# A nanobody against a Bacteroidota OmpH family protein

Target, an OmpH family outer membrane protein from Bacteroidota, or possibly one domain of it: MQRTLATLTFCAAALFATAQSREIKVVDTDAMRVSATKHTELVHKTVTLDADQRAKVQEVYMNYERQLDGLNQRFEIGGLSKEEREAEMAPQWASLERMVDEQLATILNPEQLGKWQEARR

Starting nanobody (VHH): QVQLVESGGGLVQAGGSLRLSCAASGITINLAFMAWYRQDPGKQRALVARIMRLGNTDYDDSVKGRFTISRDNAKNTVHLQMNSLKPEDTAVYYCNAYDAYSEKYYWGQGTQVTVSS

Computed backbone of the complex, before any changes:
Amino acid sequence: MQRTLATLTFCAAALFATAQSREIKVVDTDAMRVSATKHTELVHKTVTLDADQRAKVQEVYMNYERQLDGLNQRFEIGGLSKEEREAEMAPQWASLERMVDEQLATILNPEQLGKWQEARR
Amino acid sequence: QVQLVESGGGLVQAGGSLRLSCAASGITINLAFMAWYRQDPGKQRALVARIMRLGNTDYDDSVKGRFTISRDNAKNTVHLQMNSLKPEDTAVYYCNAYDAYSEKYYWGQGTQVTVSS
């Protein structure tokens, strides 16, 4: 009985194996770069980044865009309905956003971080 | 305690525009994922547009280039600008919020959009 249930779960994993021809690949796109630049410009306008900080912030948002794309592709392959996808994905989207907050906190100095957090409240 | 109140629906001719508004209370919209869904009779609700806390947006393919989701954080209100409306856009539109802190979803009561030929 328990092994039959595990077998059904394994059959779902076999559907993911069939999607091997649609392997998840994340490639930087112009849309990602535009989005990352837009985010970086907002941070810069809010706190005035130096050149080193600006490059680091841009990479934080590029990495965010890559991880978001990979996550969304995984759910697309998983065969969930749109409603099921959104229920399952929302906590994971929130986790990616917290990662951005944490990474910015390592790049910005205390005064900059305070200004950024105030603007985002 | 959380309330989402939609407004701005109505009857409009094809090619026209509507601006839907969702006034939120009990939740801070710039800390949540905000979305608009539509429901056709006998069908499940379907995503139309979403805006994430960080500002990234996602649109159903059928509305890309015609609809724009936006937030007014000062008024704690989310909008859906609906341009170049078509008869197939006719539906009840619902405002939706996901609060990652409480891990809860909230729904408005819906507003009817009717697009005549």

The site is a helical surface where acidic target residues, including Glu65, Glu86, Glu97 and Asp101, mix with nonpolar and aromatic ones such as Tyr64, Ala90, Trp93 and Val100. The starting binder meets it with all three CDRs and part of its framework. Residues are numbered sequentially along each chain, without an antibody numbering scheme.

All structures and binding outcomes here are computed predictions, not assay results. Each variant changes the binder and is compared with the baseline, the best design up to that point.

## CDR1 and CDR2 around target Glu97

L31Y+L54H is computed to be strongly unfavorable. In the baseline, binder Leu31 only grazes target Arg120, while binder Leu54 rests against target Tyr64, Glu97 and Val100 and hydrogen-bonds to Glu97 through its backbone. The variant has no reliable docked position. A polar histidine may suit this partly hydrophobic patch poorly, but the two replacements cannot be judged separately.

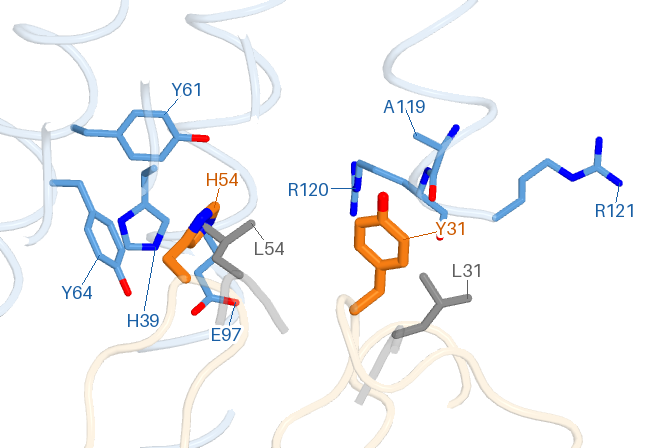
Binder replacements L31Y+L54H near target Tyr64, Glu97 and Arg120, with old side chains in gray, new ones in orange and target residues in blue. In every panel, a dashed line is a polar contact in that particular model; the description keeps to bonds found in a majority of the models.

R53K ranks far lower than the baseline. Binder Arg53 forms salt bridges with target Glu97 and Asp101 and hydrogen-bonds to the Glu97 backbone, despite the like charge of target Arg120 nearby. With lysine, the complex cannot be modelled with confidence. Since the charge is preserved, the likely loss is arginine's broad guanidinium group, which can engage several acceptors at once.

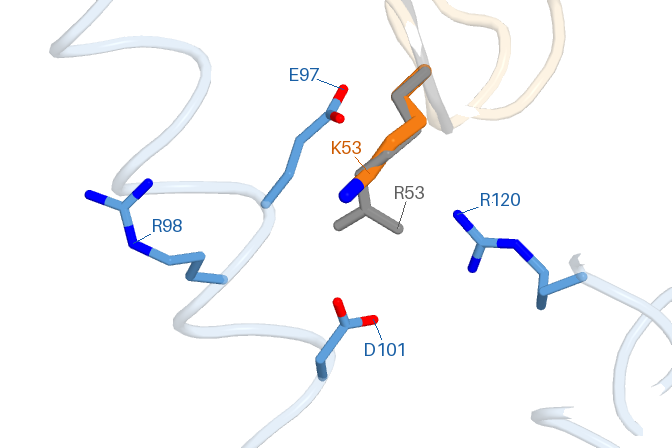
R53K with target Glu97, Arg98, Asp101 and Arg120.

F33Y is predicted to be very damaging. Binder Phe33 lies over target Ala90, Trp93, Ala94 and Glu97. Tyrosine gains hydrogen bonds to Glu97 and the Ala94 backbone but no longer lies against either alanine. Binder Arg53 also loses its backbone-mediated hydrogen bonds with Glu97, and binder Leu47 loses touch with target Glu86. Accommodating the hydroxyl appears to cost more in the surrounding fit than its new bonds return.

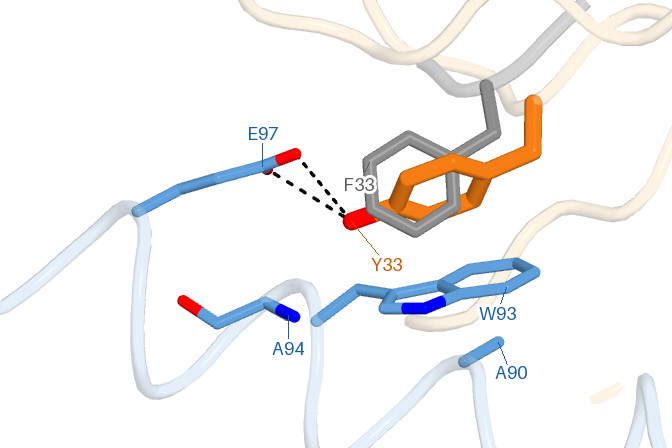
F33Y with target Ala90, Trp93, Ala94 and Glu97.

## CDR2 beside target Tyr64

L54I ranks lower. Isoleucine retains the binder leucine's contacts with target Tyr64, Glu97 and Val100, and even reaches target Tyr61, so the contacts do not explain the drop. Branching next to the backbone may fit this loop less well.

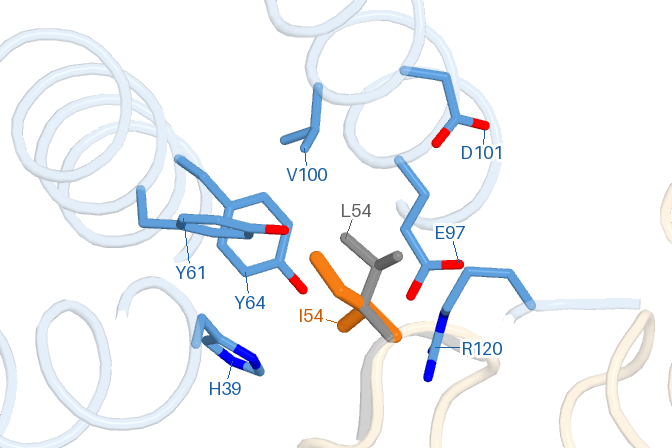
L54I with target Tyr61, Tyr64, Glu97 and Val100.

N56L is computed to be highly unfavorable. Binder Asn56 hydrogen-bonds to target His39 and Glu65, whereas the leucine variant finds no dependable binding mode. Leucine is of similar size but can neither donate nor accept a side-chain hydrogen bond, which plausibly leaves those polar groups without a partner.

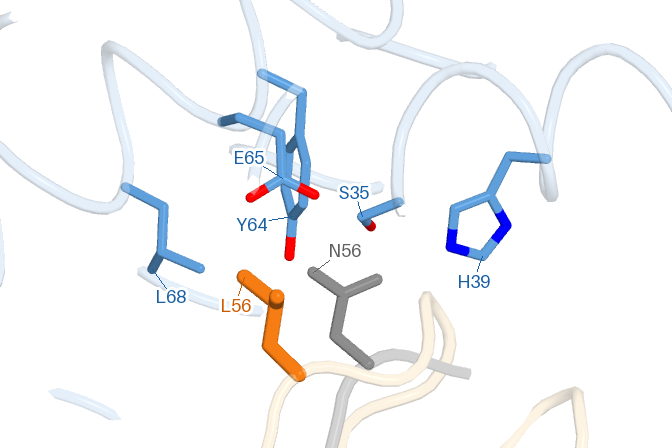
N56L with target His39, Tyr64, Glu65 and Leu68.

With L54V, the design ranks much lower. The fit of binder Leu54 against target Tyr64, Glu97 and Val100 gives way to an uncertain placement of the whole nanobody. Valine branches like isoleucine and is also shorter, suggesting that both the shape and the reach of leucine matter.

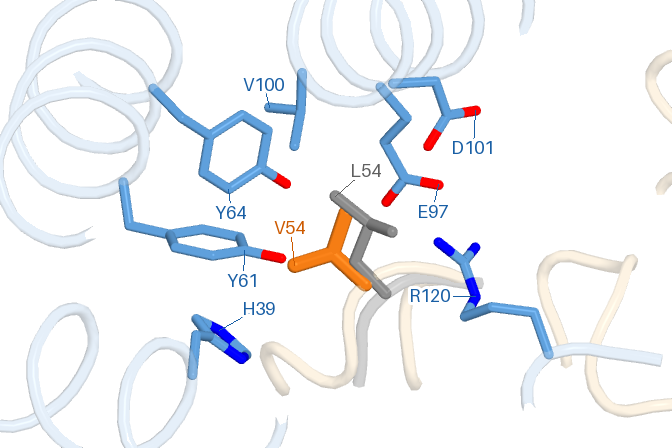
L54V with target Tyr61, Tyr64, Glu97 and Val100.

N56T is predicted to be tolerated, ranking about level with the baseline. Binder Thr56 trades asparagine's hydrogen bonds to target His39 and Glu65 for one to target Tyr64, and it touches target Leu68. Set beside the leucine result, this suggests that the position needs a small polar group but can change partners. The starting design remains the baseline.

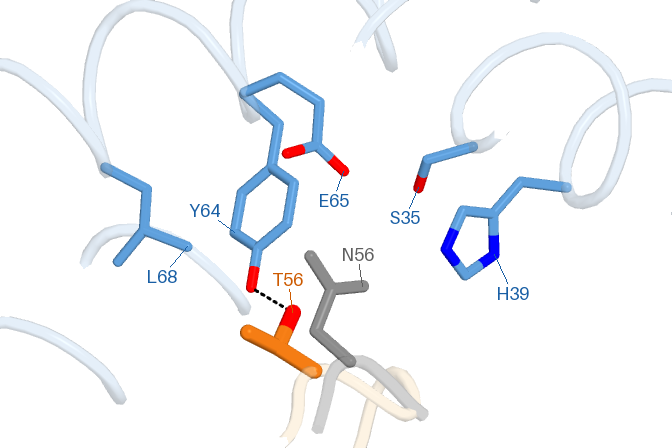
N56T with target His39, Tyr64, Glu65 and Leu68.

## CDR3 near target Ala90, and the edge of CDR2

Y105W is predicted to be advantageous. Binder Tyr105 hydrogen-bonds to the backbone of target Glu86. Tryptophan gives up that bond and lies along target Glu86, Ala87 and Ala90. Alanines leave a shallow surface on a helix, and covering it with a ring is probably worth more than the lost bond. Y105W is carried forward as the new baseline.

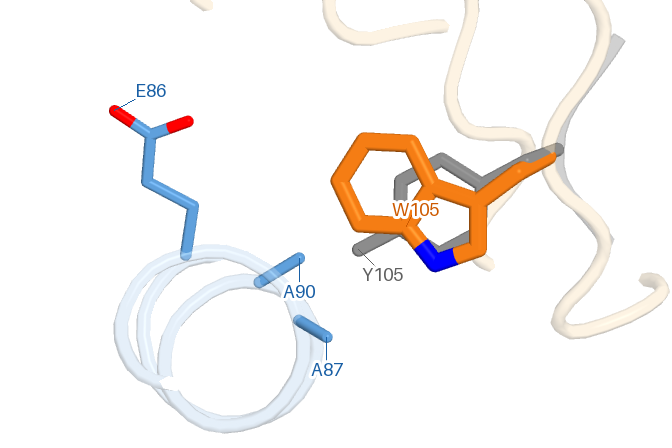
Y105W with target Glu86, Ala87 and Ala90.

N56A+Y98L ranks far below this baseline. The replacements remove the amide of binder Asn56, which bonds to target His39 and Glu65, and the ring of binder Tyr98, which covers target Ala90 and Pro91. No convincing complex emerges, and either loss could be responsible.

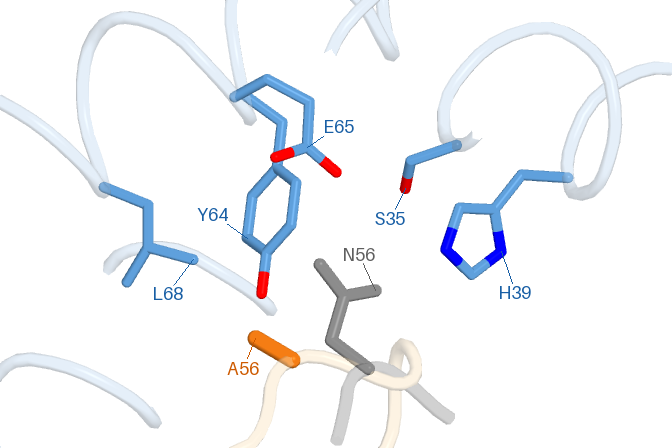
The N56A replacement with target His39, Tyr64, Glu65 and Leu68.

## CDR1, CDR2 and CDR3 along the Trp93 helix

A32P is computed to be strongly unfavorable. Binder Ala32 has no steady contact with the target. Proline reaches target Ala94, but the nanobody shifts: binder Phe33 loses target Ala94 and Glu97, and binder Asn30 loses its hydrogen bond to the backbone of target Arg120. In this variant, the new contact seems too little to offset the displacement.

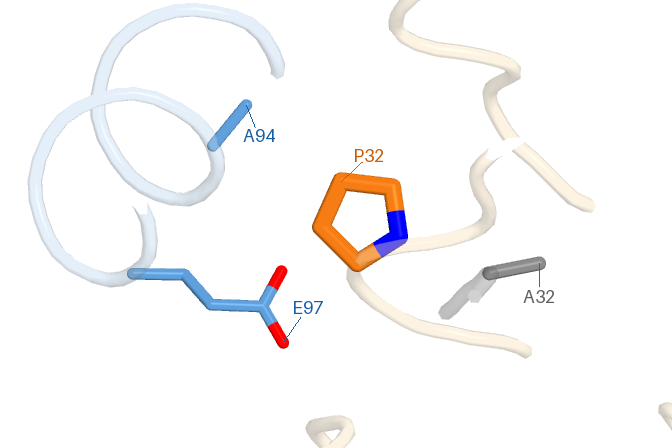
A32P with target Ala94 and Glu97.

N56G+Y98T is predicted to be severely damaging. Binder position 56 again loses the side chain that bonds to target His39 and Glu65, and threonine at binder position 98 offers little surface to cover target Ala90 and Pro91. The docking becomes unreliable. Glycine may also loosen CDR2, though the pair does not reveal which change matters more.

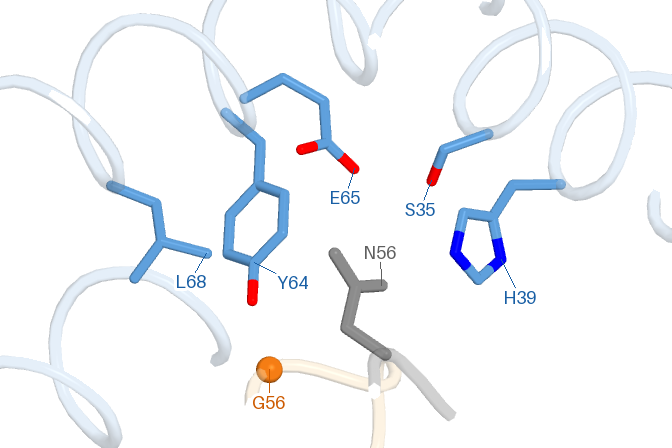
The N56G replacement with target His39, Tyr64, Glu65 and Leu68.

R53K, now on the baseline containing Trp105, again ranks far lower. This time the contacts can be compared. Binder Lys53 keeps the salt bridge to target Glu97, but loses the one to target Asp101 and the backbone-mediated hydrogen bonds with target Glu97 and Arg120. Binder Phe33 also slips off target Ala90. This supports the inference that a single amine cannot sustain arginine's network.

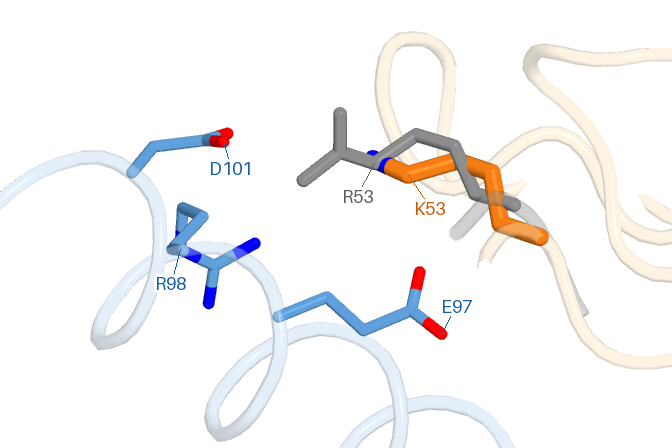
R53K with target Glu97, Arg98 and Asp101.

## The binder face opposite target Glu86

A32P+A35T is computed to be favorable. Neither binder alanine has a steady target contact. Pro32 meets target Ala94, with the same losses at binder Asn30 and Phe33 as before, while Thr35 touches target Glu86 and hydrogen-bonds to it. Further contacts appear between binder Phe33 and target Glu86, binder Leu47 and target Lys82, and binder Met52 and target Leu68.

Because A32P alone ranks far lower on the same baseline, adding A35T makes the difference, perhaps by anchoring the rearranged interface at Glu86. A35T is not tested alone, so whether the proline helps is unknown. Both replacements join Y105W in the baseline.

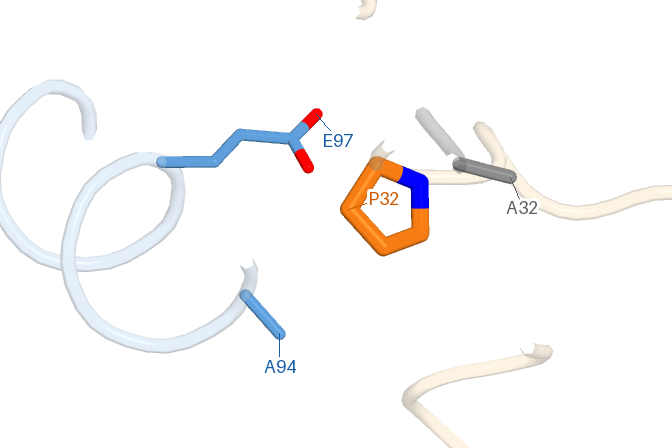
The A32P replacement with target Ala94 and Glu97, with the old binder laid onto the new pose.

R50F+Y98F ranks much lower. Binder Arg50 forms a salt bridge with target Glu86 and leans against target Trp93, while binder Tyr98 now covers target Ala90 and Ala94. The variant has no trustworthy bound arrangement. Losing the charged partner of Glu86 is the more obvious chemical cost, but the missing tyrosine hydroxyl may contribute too.

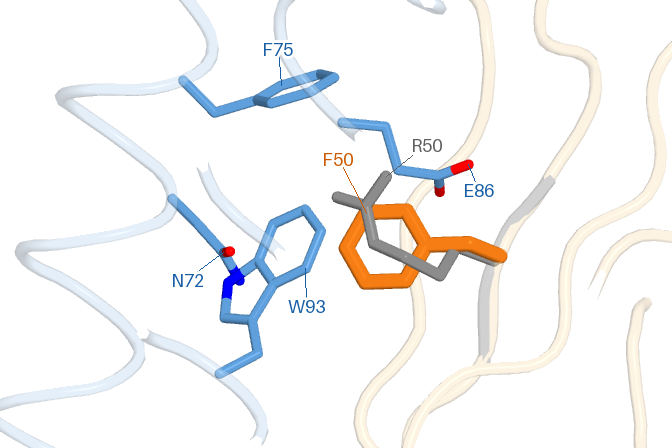
The R50F replacement with target Asn72, Phe75, Glu86 and Trp93, with the variant laid onto the earlier design's pose.

## The CDR3 loop

Y101D is computed to be neutral. Neither tyrosine nor aspartate at binder position 101 makes a steady contact with the target, which probably explains why such a different side chain has so little effect. The baseline keeps Tyr101.

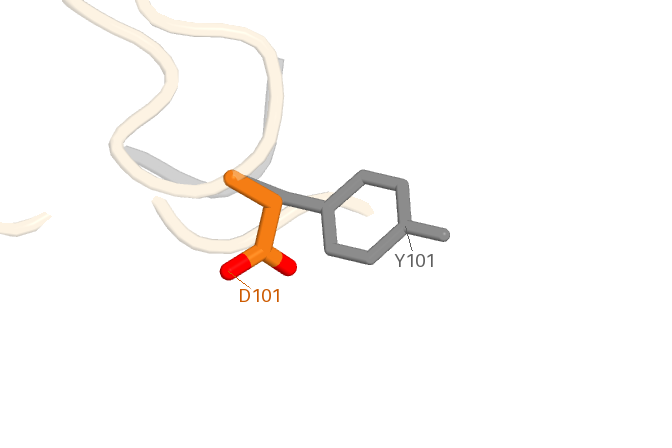
Y101D, with no target residue close enough to be drawn.

W105F ranks higher and becomes the baseline. Binder Phe105 covers target Glu86, Ala87 and Ala90 just as tryptophan does, while the salt bridge between binder Asp60 and target Lys82 disappears. These contacts do not account for the gain. A compact ring without a polar group may simply sit more comfortably on this shallow surface.

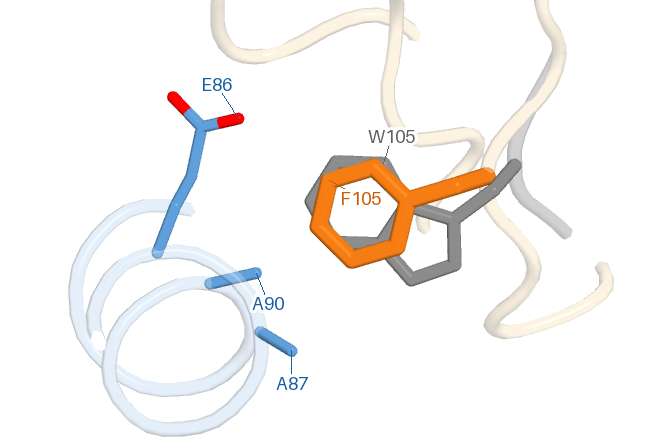
W105F with target Glu86, Ala87 and Ala90.

## The resulting complex

The best design carries A32P+A35T+Y105F relative to the start. It ranks far higher than the starting nanobody, and its interface is predicted with confidence.

Final nanobody: QVQLVESGGGLVQAGGSLRLSCAASGITINLPFMTWYRQDPGKQRALVARIMRLGNTDYDDSVKGRFTISRDNAKNTVHLQMNSLKPEDTAVYYCNAYDAYSEKFYWGQGTQVTVSS

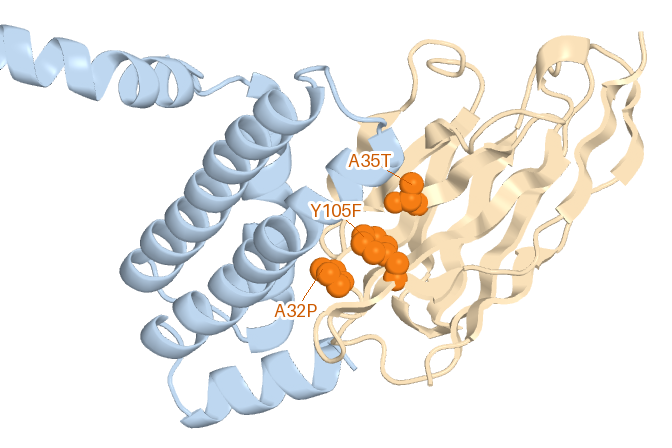
The whole final complex, with the target in pale blue, the binder in pale orange and the side chains that differ from the start as orange spheres.

## What the target wants from a binder

The predictions favor polar partners for the target's acidic residues. Binder Arg53 bridges target Glu97 and Asp101, and lysine is a poor substitute on both backgrounds tried. Target Glu86 is held by binder Arg50, Tyr37 and Thr35, the last introduced together with Pro32. Near target Glu65, binder position 56 favors a small hydrogen-bonding side chain, either asparagine or threonine.

Between these polar anchors, the models favor closely fitted nonpolar groups. Binder Phe33 covers target Ala90 and Trp93, Leu54 fits against target Tyr64 and Val100, and Phe105 lies along target Ala87 and Ala90. Binder Tyr98 also covers Ala90 and is prudent to keep, although its replacements all come paired with other changes. Binder position 101 appears freer to vary.

The predictions argue against a hydroxyl on the ring at binder position 33, isoleucine or valine at 54, leucine at 56, and proline at 32 without threonine at 35. Even conservative replacements can be costly at this site, and an added contact is no guarantee of better predicted binding.